Scientist: The target is a bacterial nucleotidyltransferase domain-containing protein.

Target sequence: MASQFGLDASVIHRIRETLAGFPEIRRAVLYGSRAKGDFRPGSDIDLTLDTEGDTSLGFLYRVMEAIEELDLIYSFDISLFAHIENENLIEHIERVGVAFYHAETFAAEQAEKGRRLIYSEQSYQSEA

Starting nanobody, numbered sequentially along its chain, as is the target: EVQLVESGGGLVQAGGSLRLSCVASGITIGNKWMAWYRQPPGNERDWVATILSNGTLYADSVKGRFTVSRDNAKNTLYLQMNSLEPEDTATYYCWDARSRIWGQGTLVTVSS

This is the structural model for those sequences.
Amino acid sequence: MASQFGLDASVIHRIRETLAGFPEIRRAVLYGSRAKGDFRPGSDIDLTLDTEGDTSLGFLYRVMEAIEELDLIYSFDISLFAHIENENLIEHIERVGVAFYHAETFAAEQAEKGRRLIYSEQSYQSEA
Amino acid sequence: EVQLVESGGGLVQAGGSLRLSCVASGITIGNKWMAWYRQPPGNERDWVATILSNGTLYADSVKGRFTVSRDNAKNTLYLQMNSLEPEDTATYYCWDARSRIWGQGTLVTVSS
């Protein structure tokens, strides 16, 4: 499986799984160098979140703590999009932002992977 | 004040097509993070599609049938709906991520 954003698929999946543990997070958008494609191996992972319900700073800290528990080598910059006041940052996110996580899509992908695993155990086919 | 006004809904037979419009005022839609949602009668609002500057993402139920686009000259977001099914019957809303504003909605009814 090809990497995206300069990150291994397993890293991407672990981050998405962590976000999925917070029902309030509906979407995450990646921005910065990894979204633009001019990243370096050590570049930050810049995420901004769209949330329902709890938009407190305490919520954001709980999300950041959960990400830190992954013990990944990357530095994260995580924000709530509705709380960003810097217009230049907002314009950057809007210009280069790439969908990283959608709660509804992630749930459907997990269900599909479970179904495909069953089929591949019963069949030699590898194409979808 | 930010306002989003949806239009273009109506009654259509299964297999038909409709194009919904969402006209924005108080913001320039440009390359803003926006989305379409729908609320089937008696049900919760469901995500349909998200548009960002670098692409779109669709719910599995509409993938291949619906297309989001925008016309910045008209400050308008579009939802092109093809191969409509009775399950697509819903009030459709557009949404702006920064303002978190919803439109008033436009009703689409797909008859068999």
């Amino acid at each position: 499986m090809a990497s995206q954003f300069g990150l291994d698929a397993s890293v991407i999946h672990r981050i998405r799984e962590t976000l999925a543990g917070f029902p309030e997070i509906r979407r995450a958008v990646l921005y910065g160098s990894r979204a633009k494609g001019d990243f370096r191996p050590g570049s930050d992972i810049d995420l901004t979140l769209d949330t329902e319900g709890d938009t407190s700073l305490g919520f954001l800290y709980r999300v950041m703590e959960a990400i830190e528990e992954l013990d990944l080598i990357y530095s994260f910059d995580i924000s709530l999009f509705a709380h960003i006041e810097n217009e230049n940052l907002i314009e950057h996110i809007e210009r280069v932002g790439v969908a990283f996580y959608h709660a509804e899509t992630f749930a459907a992908e997990q269900a599909e992977k479970g179904r495909r695993l069953i089929y591949s155990e019963q069949s030699y086919q590898s194409e979808a | 004040e930010v306002q989003l006004v949806e239009s273009g809904g109506g009654l259509v037979q299964a297999g038909g097509s409709l194009r919904l419009s969402c006209v924005a005022s108080g913001i320039t839609i440009g390359n803003k993070w926006m989305a379409w949602y729908r609320q089937p009668p008696g049900n919760e609002r469901d995500w349909v599609a998200t548009i960002l500057s670098n692409g779109t993402l669709y719910a599995d139920s509409v993938k291949g049938r619906f297309t989001v686009s925008r016309d910045n000259a008209k400050n308008t977001l579009y939802l092109q709906m093809n191969s409509l099914e009775p399950e697509d019957t819903a009030t459709y809303y557009c949404w702006d991520a920064r303002s978190r504003i919803w439109g008033q909605g436009t009703l689409v009814t797909v008859s068999s």

Colleague: Every structure and binding outcome here comes from computation rather than measurement.

Scientist: What does T50A do, in the binder's CDR2?

Colleague: It makes a far poorer predicted binder. Binder T50 rests against H102, on a target strand, and the alanine variant has no reliable modelled pose. Alanine lacks threonine's hydroxyl and branching methyl, so it may be too small to reach the histidine ring. The starting design remains the parent sequence, on which the next swap is made.

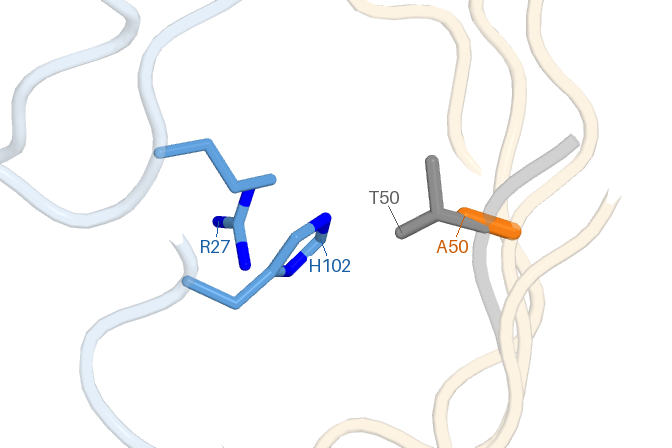
T50A, overlaid on the parent's pose, with the old side chain in gray, the new one in orange and target R27 and H102 in blue. Each close-up shows one of several predicted models, with close polar atoms joined by dashes; the text goes by what most predictions agree on, which may be fewer bonds.

Scientist: How about A97L, in CDR3?

Colleague: Predicted binding is much weaker. Binder A97 sits against the ring of target F81, whereas the leucine variant cannot be placed with confidence. Both side chains are hydrophobic, so size is the likely problem: there may be room for little more than a methyl group. A97 stays.

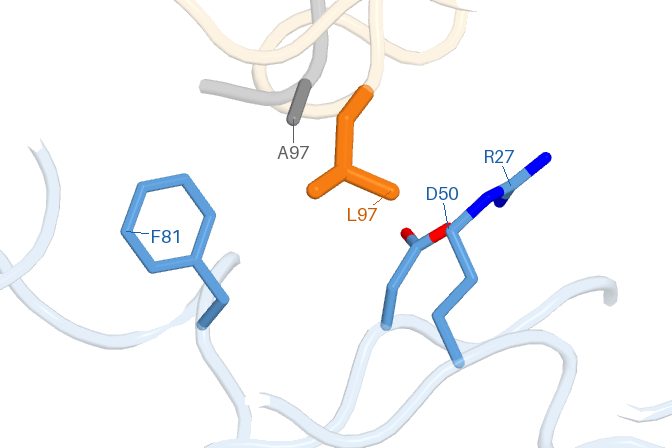
A97L beside target R27, D50 and F81.

Scientist: And K32Y, in CDR1?

Colleague: That swap is computed to be highly unfavorable. Binder K32 lies against E94, on a target helix, and forms a salt bridge with it. Tyrosine yields no trustworthy pose, perhaps because a bulky neutral ring is a poor substitute for a flexible positive side chain beside an acid. The parent sequence is unchanged.

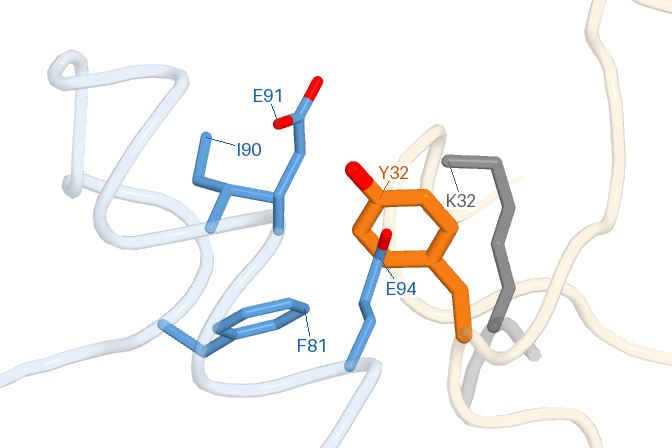
K32Y, overlaid on the parent's pose, with target F81, I90, E91 and E94.

Scientist: What happens with S53P, in CDR2?

Colleague: It underperforms badly in silico and is dropped. Binder S53 hydrogen-bonds to the backbone of target E94 and R95, and also leans on R95. The proline variant's position is uncertain, but proline has neither a hydroxyl nor a backbone NH to donate, and its ring could also distort the loop.

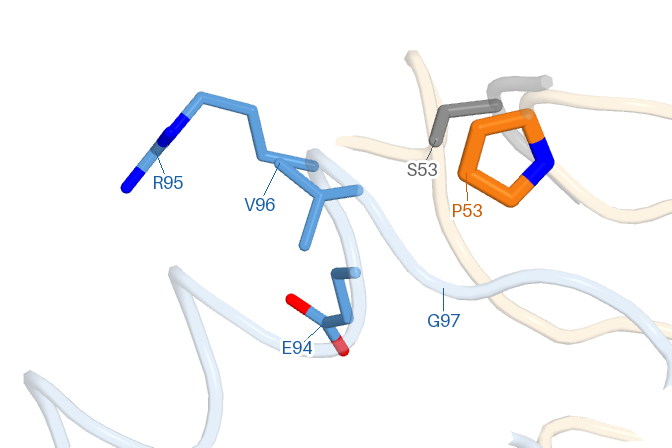
S53P beside target E94, R95, V96 and G97.

Scientist: How does R98Y fare, in CDR3?

Colleague: The variant is predicted to bind far more weakly. Binder R98 does two jobs, lying against target F81 and I90 while pairing its charge with target E87. No convincing complex emerges with tyrosine. Its ring could in principle suit those hydrophobic neighbors, so the missing charge or the different shape may be responsible. R98 stays.

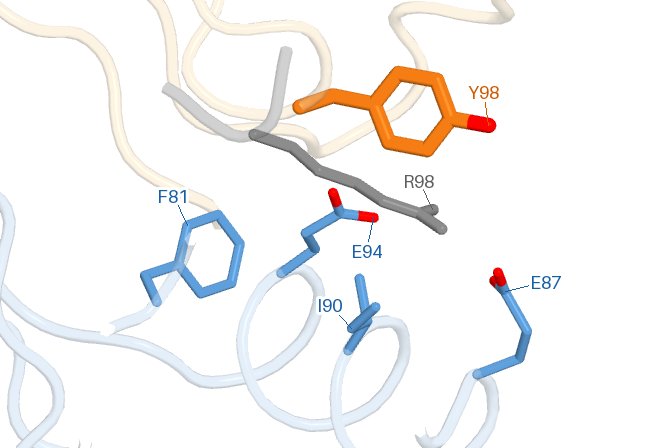
R98Y, overlaid on the parent's pose, with target F81, E87, I90 and E94.

Scientist: What about N54R, in CDR2?

Colleague: It gives a better predicted binder. Binder N54 hydrogen-bonds to the backbone of target V96 and G97 and touches V96 and V98. Arginine keeps both valine contacts and the V96 bond, but trades the G97 bond for one to the backbone of target A35. Its length plausibly lets it lie along the valines while its tip reaches a separate helix. N54R joins the parent sequence.

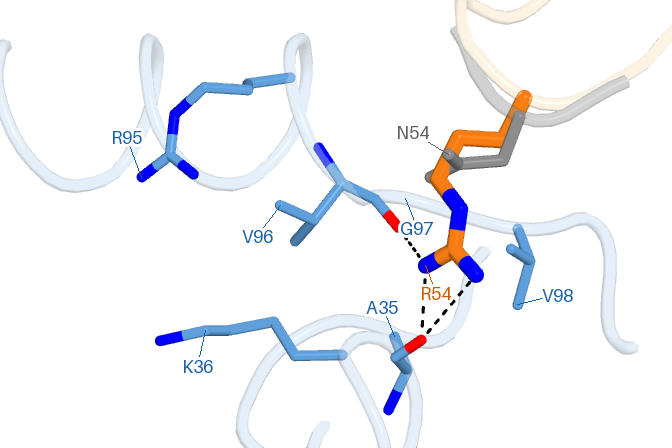
N54R among target A35, K36, R95, V96, G97 and V98.

Scientist: What does W33A do, in CDR1?

Colleague: Predicted binding becomes far weaker, so the swap is discarded. Binder W33 spreads across target R27, V29 and D50 on the strands and reaches F81 on a helix. With alanine there is no dependable pose. Removing the indole probably leaves a gap that a methyl group cannot fill.

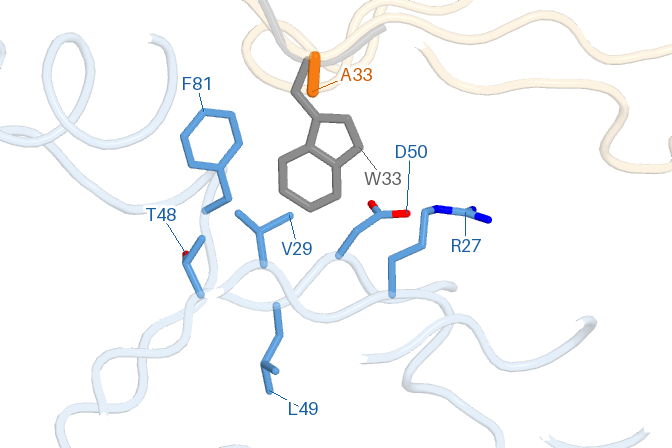
W33A, overlaid on the parent's pose, with target R27, V29, D50 and F81.

Scientist: And W33L, at the same position?

Colleague: This too is a much poorer predicted binder, and W33 stays. Leucine retains some hydrophobic bulk, yet the model cannot settle on a complex. Together, the two variants suggest that spanning the target from R27 to F81 takes something like tryptophan's broad, flat ring system.

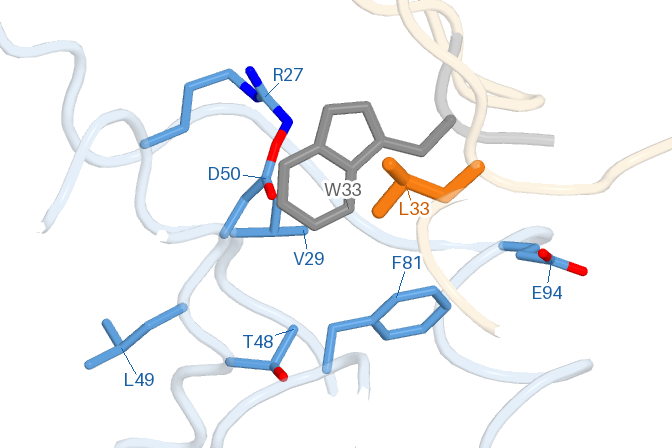
W33L beside target R27, V29, D50 and F81.

Scientist: How about S53G, in CDR2?

Colleague: It is computed to be strongly unfavorable. The parent's S53 bonds to the backbone of target E94 and R95, while the glycine variant has no well-defined placement. Losing the hydroxyl may cost those bonds, and glycine may also loosen the loop. Serine is retained.

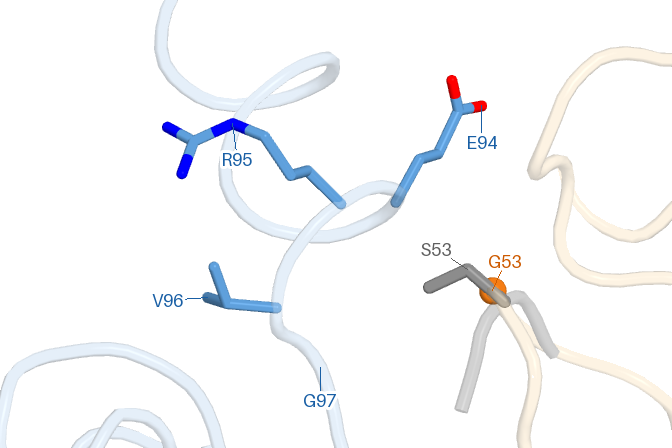
S53G beside target E94, R95, V96 and G97.

Scientist: What comes of R54Y?

Colleague: It underperforms the parent sequence by a wide margin in silico. Binder R54 links the backbone of target A35 and V96 while resting on V96 and V98. Tyrosine gives no credible pose to compare. A rigid ring with a single hydroxyl presumably cannot follow the path of arginine's flexible chain and donor-rich tip. R54 stays.

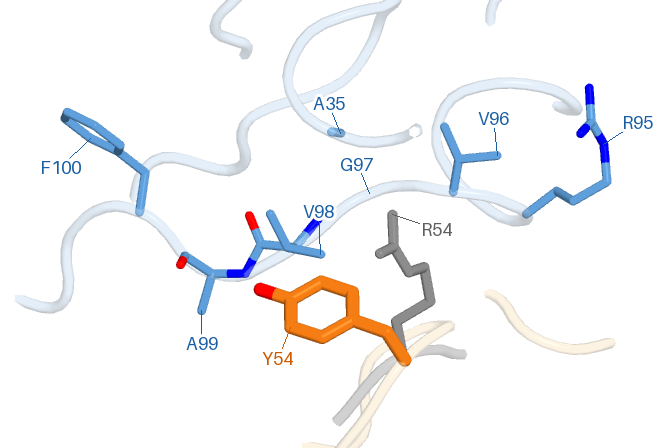
R54Y, overlaid on the parent's pose, with target A35, V96, G97 and V98.

Scientist: And K32R, in CDR1?

Colleague: Predicted binding is stronger. Binder K32 both touches target E94 and forms a salt bridge with it. R32 keeps only the touch, and binder R98 gains a salt bridge to E94. The acid therefore changes partners, and the benefit may come from that rearrangement across two binder loops. The parent sequence now carries K32R+N54R.

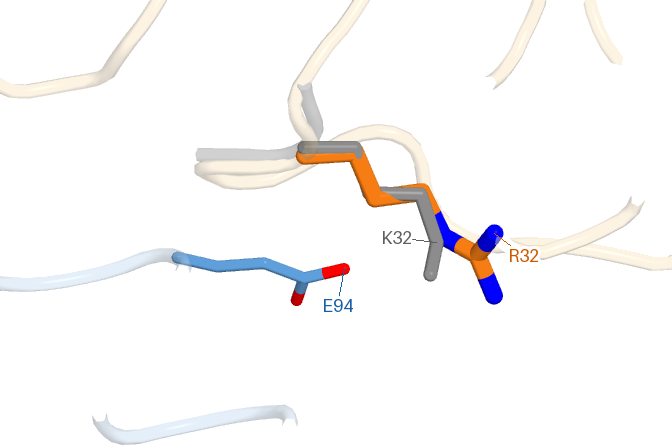
K32R beside target E94.

Scientist: How does R54I fare, in CDR2?

Colleague: It is predicted to bind much more weakly and is set aside. Isoleucine still touches target V96, but loses arginine's contact with V98 and its bonds to the backbone of A35 and V96. Binder L52 also comes away from target V29. Since tyrosine fares poorly too, this site seems to favor a polar group able to reach the backbone, as asparagine and arginine offer, over hydrophobic bulk.

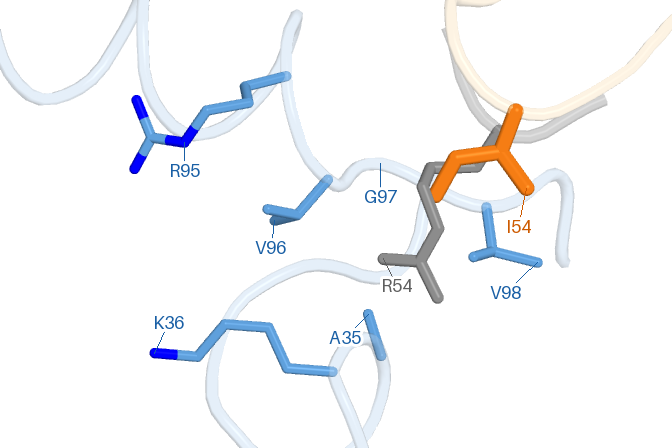
R54I among target A35, K36, R95, V96, G97 and V98.

Scientist: What about S53L, next door?

Colleague: That variant is a poorer predicted binder. Leucine rests against target R95, but serine's hydrogen bonds to the backbone of E94 and R95 disappear. The nonpolar contact apparently does not repay their loss, and S53 stays.

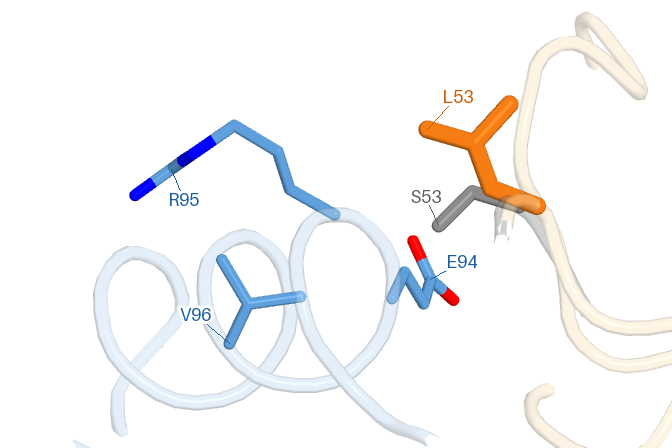
S53L beside target E94, R95 and V96.

Scientist: What does S53G do now that the parent sequence includes K32R?

Colleague: It underperforms in silico again, though less severely, and is not kept. In place of serine's bonds to target E94 and R95, glycine makes a backbone-to-backbone bond with E94. Binder L52 gains contact with target G97 but leaves V98 and A99, and binder R54 loses its bond to the target's V96 backbone. This suggests that serine also helps hold its CDR2 neighbors in position.

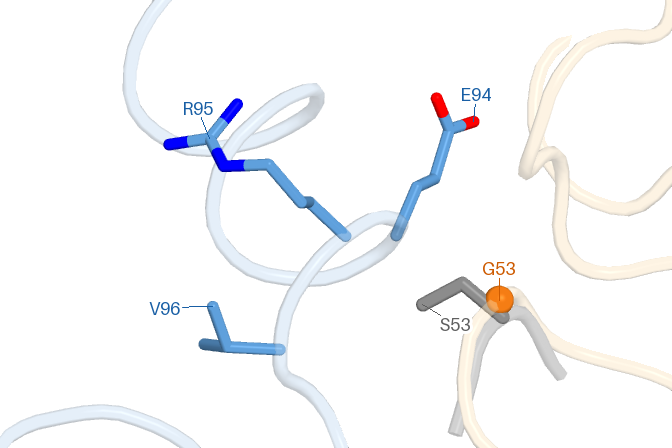
S53G with target E94, R95 and V96.

Scientist: And R98A, in CDR3?

Colleague: Predicted binding is far weaker. In this parent sequence, R98 forms salt bridges with target E87 and E94 and lies against I90. The alanine variant cannot be positioned reliably. Both alanine and tyrosine remove the positive charge, which supports the inference that this acidic helical surface favors a long, basic side chain. R98 is retained.

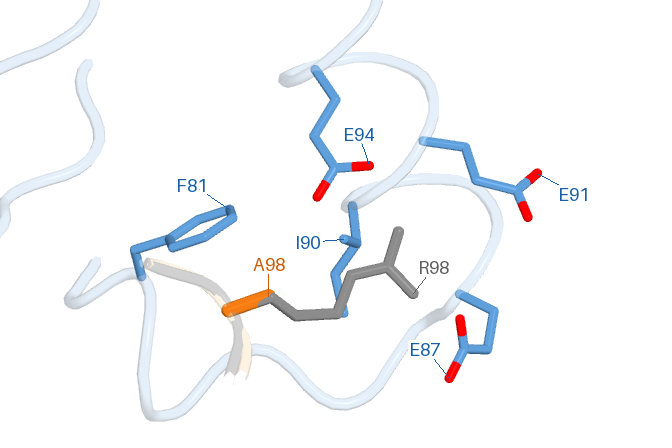
R98A, overlaid on the parent's pose, with target F81, E87, I90, E91 and E94.

Scientist: What happens with N31D, in CDR1?

Colleague: The swap is computed to be very unfavorable, so N31 stays. That binder residue sits against target E94, and the aspartate variant's pose is unresolved. Aspartate has nearly the same shape as asparagine but is negatively charged, making repulsion from the glutamate a likely explanation.

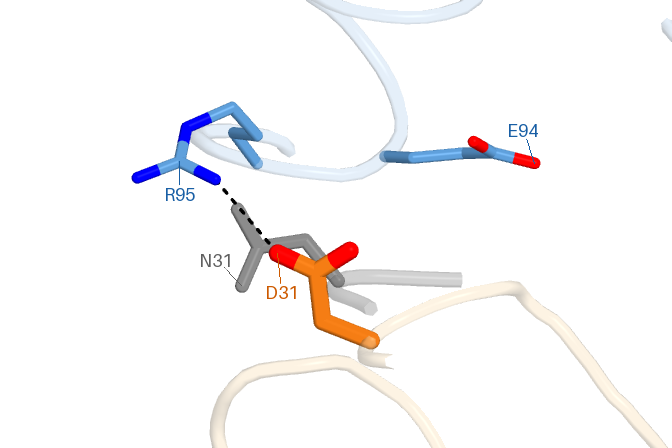
N31D beside target E94 and R95.

Scientist: How about L57V, in CDR2?

Colleague: The variant is predicted to bind far more tightly. Binder L57 touches target A99 and H102, while valine keeps only H102. Elsewhere, the binder's framework residue W47 gains contact with target R27, and binder T50 settles against H102, as it does in the starting design. The shorter side chain may let its neighbors sit closer to the target's strands. L57V is carried forward.

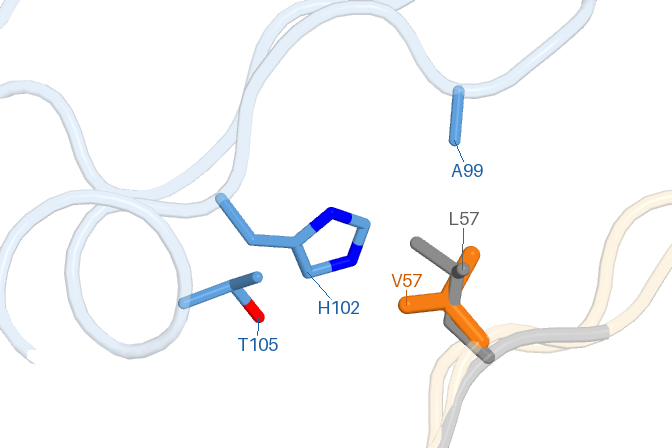
L57V beside target A99, H102 and T105.

Scientist: Which design comes out best overall?

Colleague: K32R+N54R+L57V, a far better predicted binder than the starting design, with a confidently modelled interface.

Its sequence is: EVQLVESGGGLVQAGGSLRLSCVASGITIGNRWMAWYRQPPGNERDWVATILSRGTVYADSVKGRFTVSRDNAKNTLYLQMNSLEPEDTATYYCWDARSRIWGQGTLVTVSS

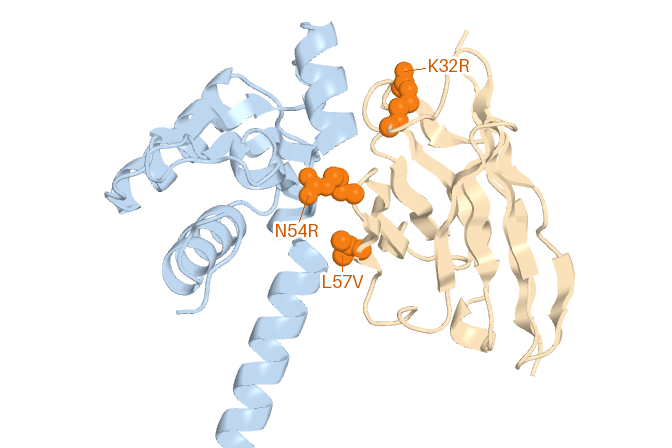
The whole final complex, with the target in pale blue, the binder in pale orange and the side chains changed by K32R+N54R+L57V as orange spheres.

Scientist: So what does this target want from a binder?

Colleague: Over the target's strands, the predictions favor broad aromatic rings with compact neighbors. Binder W33 covers target R27, V29, D50 and the nearby F81, and neither alanine nor leucine replaces it. Around target H102, they favor threonine over alanine at binder position 50 and valine over leucine at 57. Against target F81, binder position 97 does better as alanine than as leucine. Binder Y37, W47, L52, W95 and R100 also make modelled contacts, but no swap tests them.

Along the acidic surface bearing target E87 and E94, the predictions favor arginine at binder positions 32 and 98, with neutral asparagine at 31. The target's backbone calls for hydrogen-bonding partners: binder S53 for target E94 and R95, and binder R54 for target A35 and V96.

They argue against adding negative charge at binder position 31, removing positive charge at 32 or 98, using glycine or proline at 53, and putting hydrophobic bulk at 53 or 54. Conservative swaps deserve attention, since the predicted gains from K32R and L57V both come with new contacts made by other binder residues.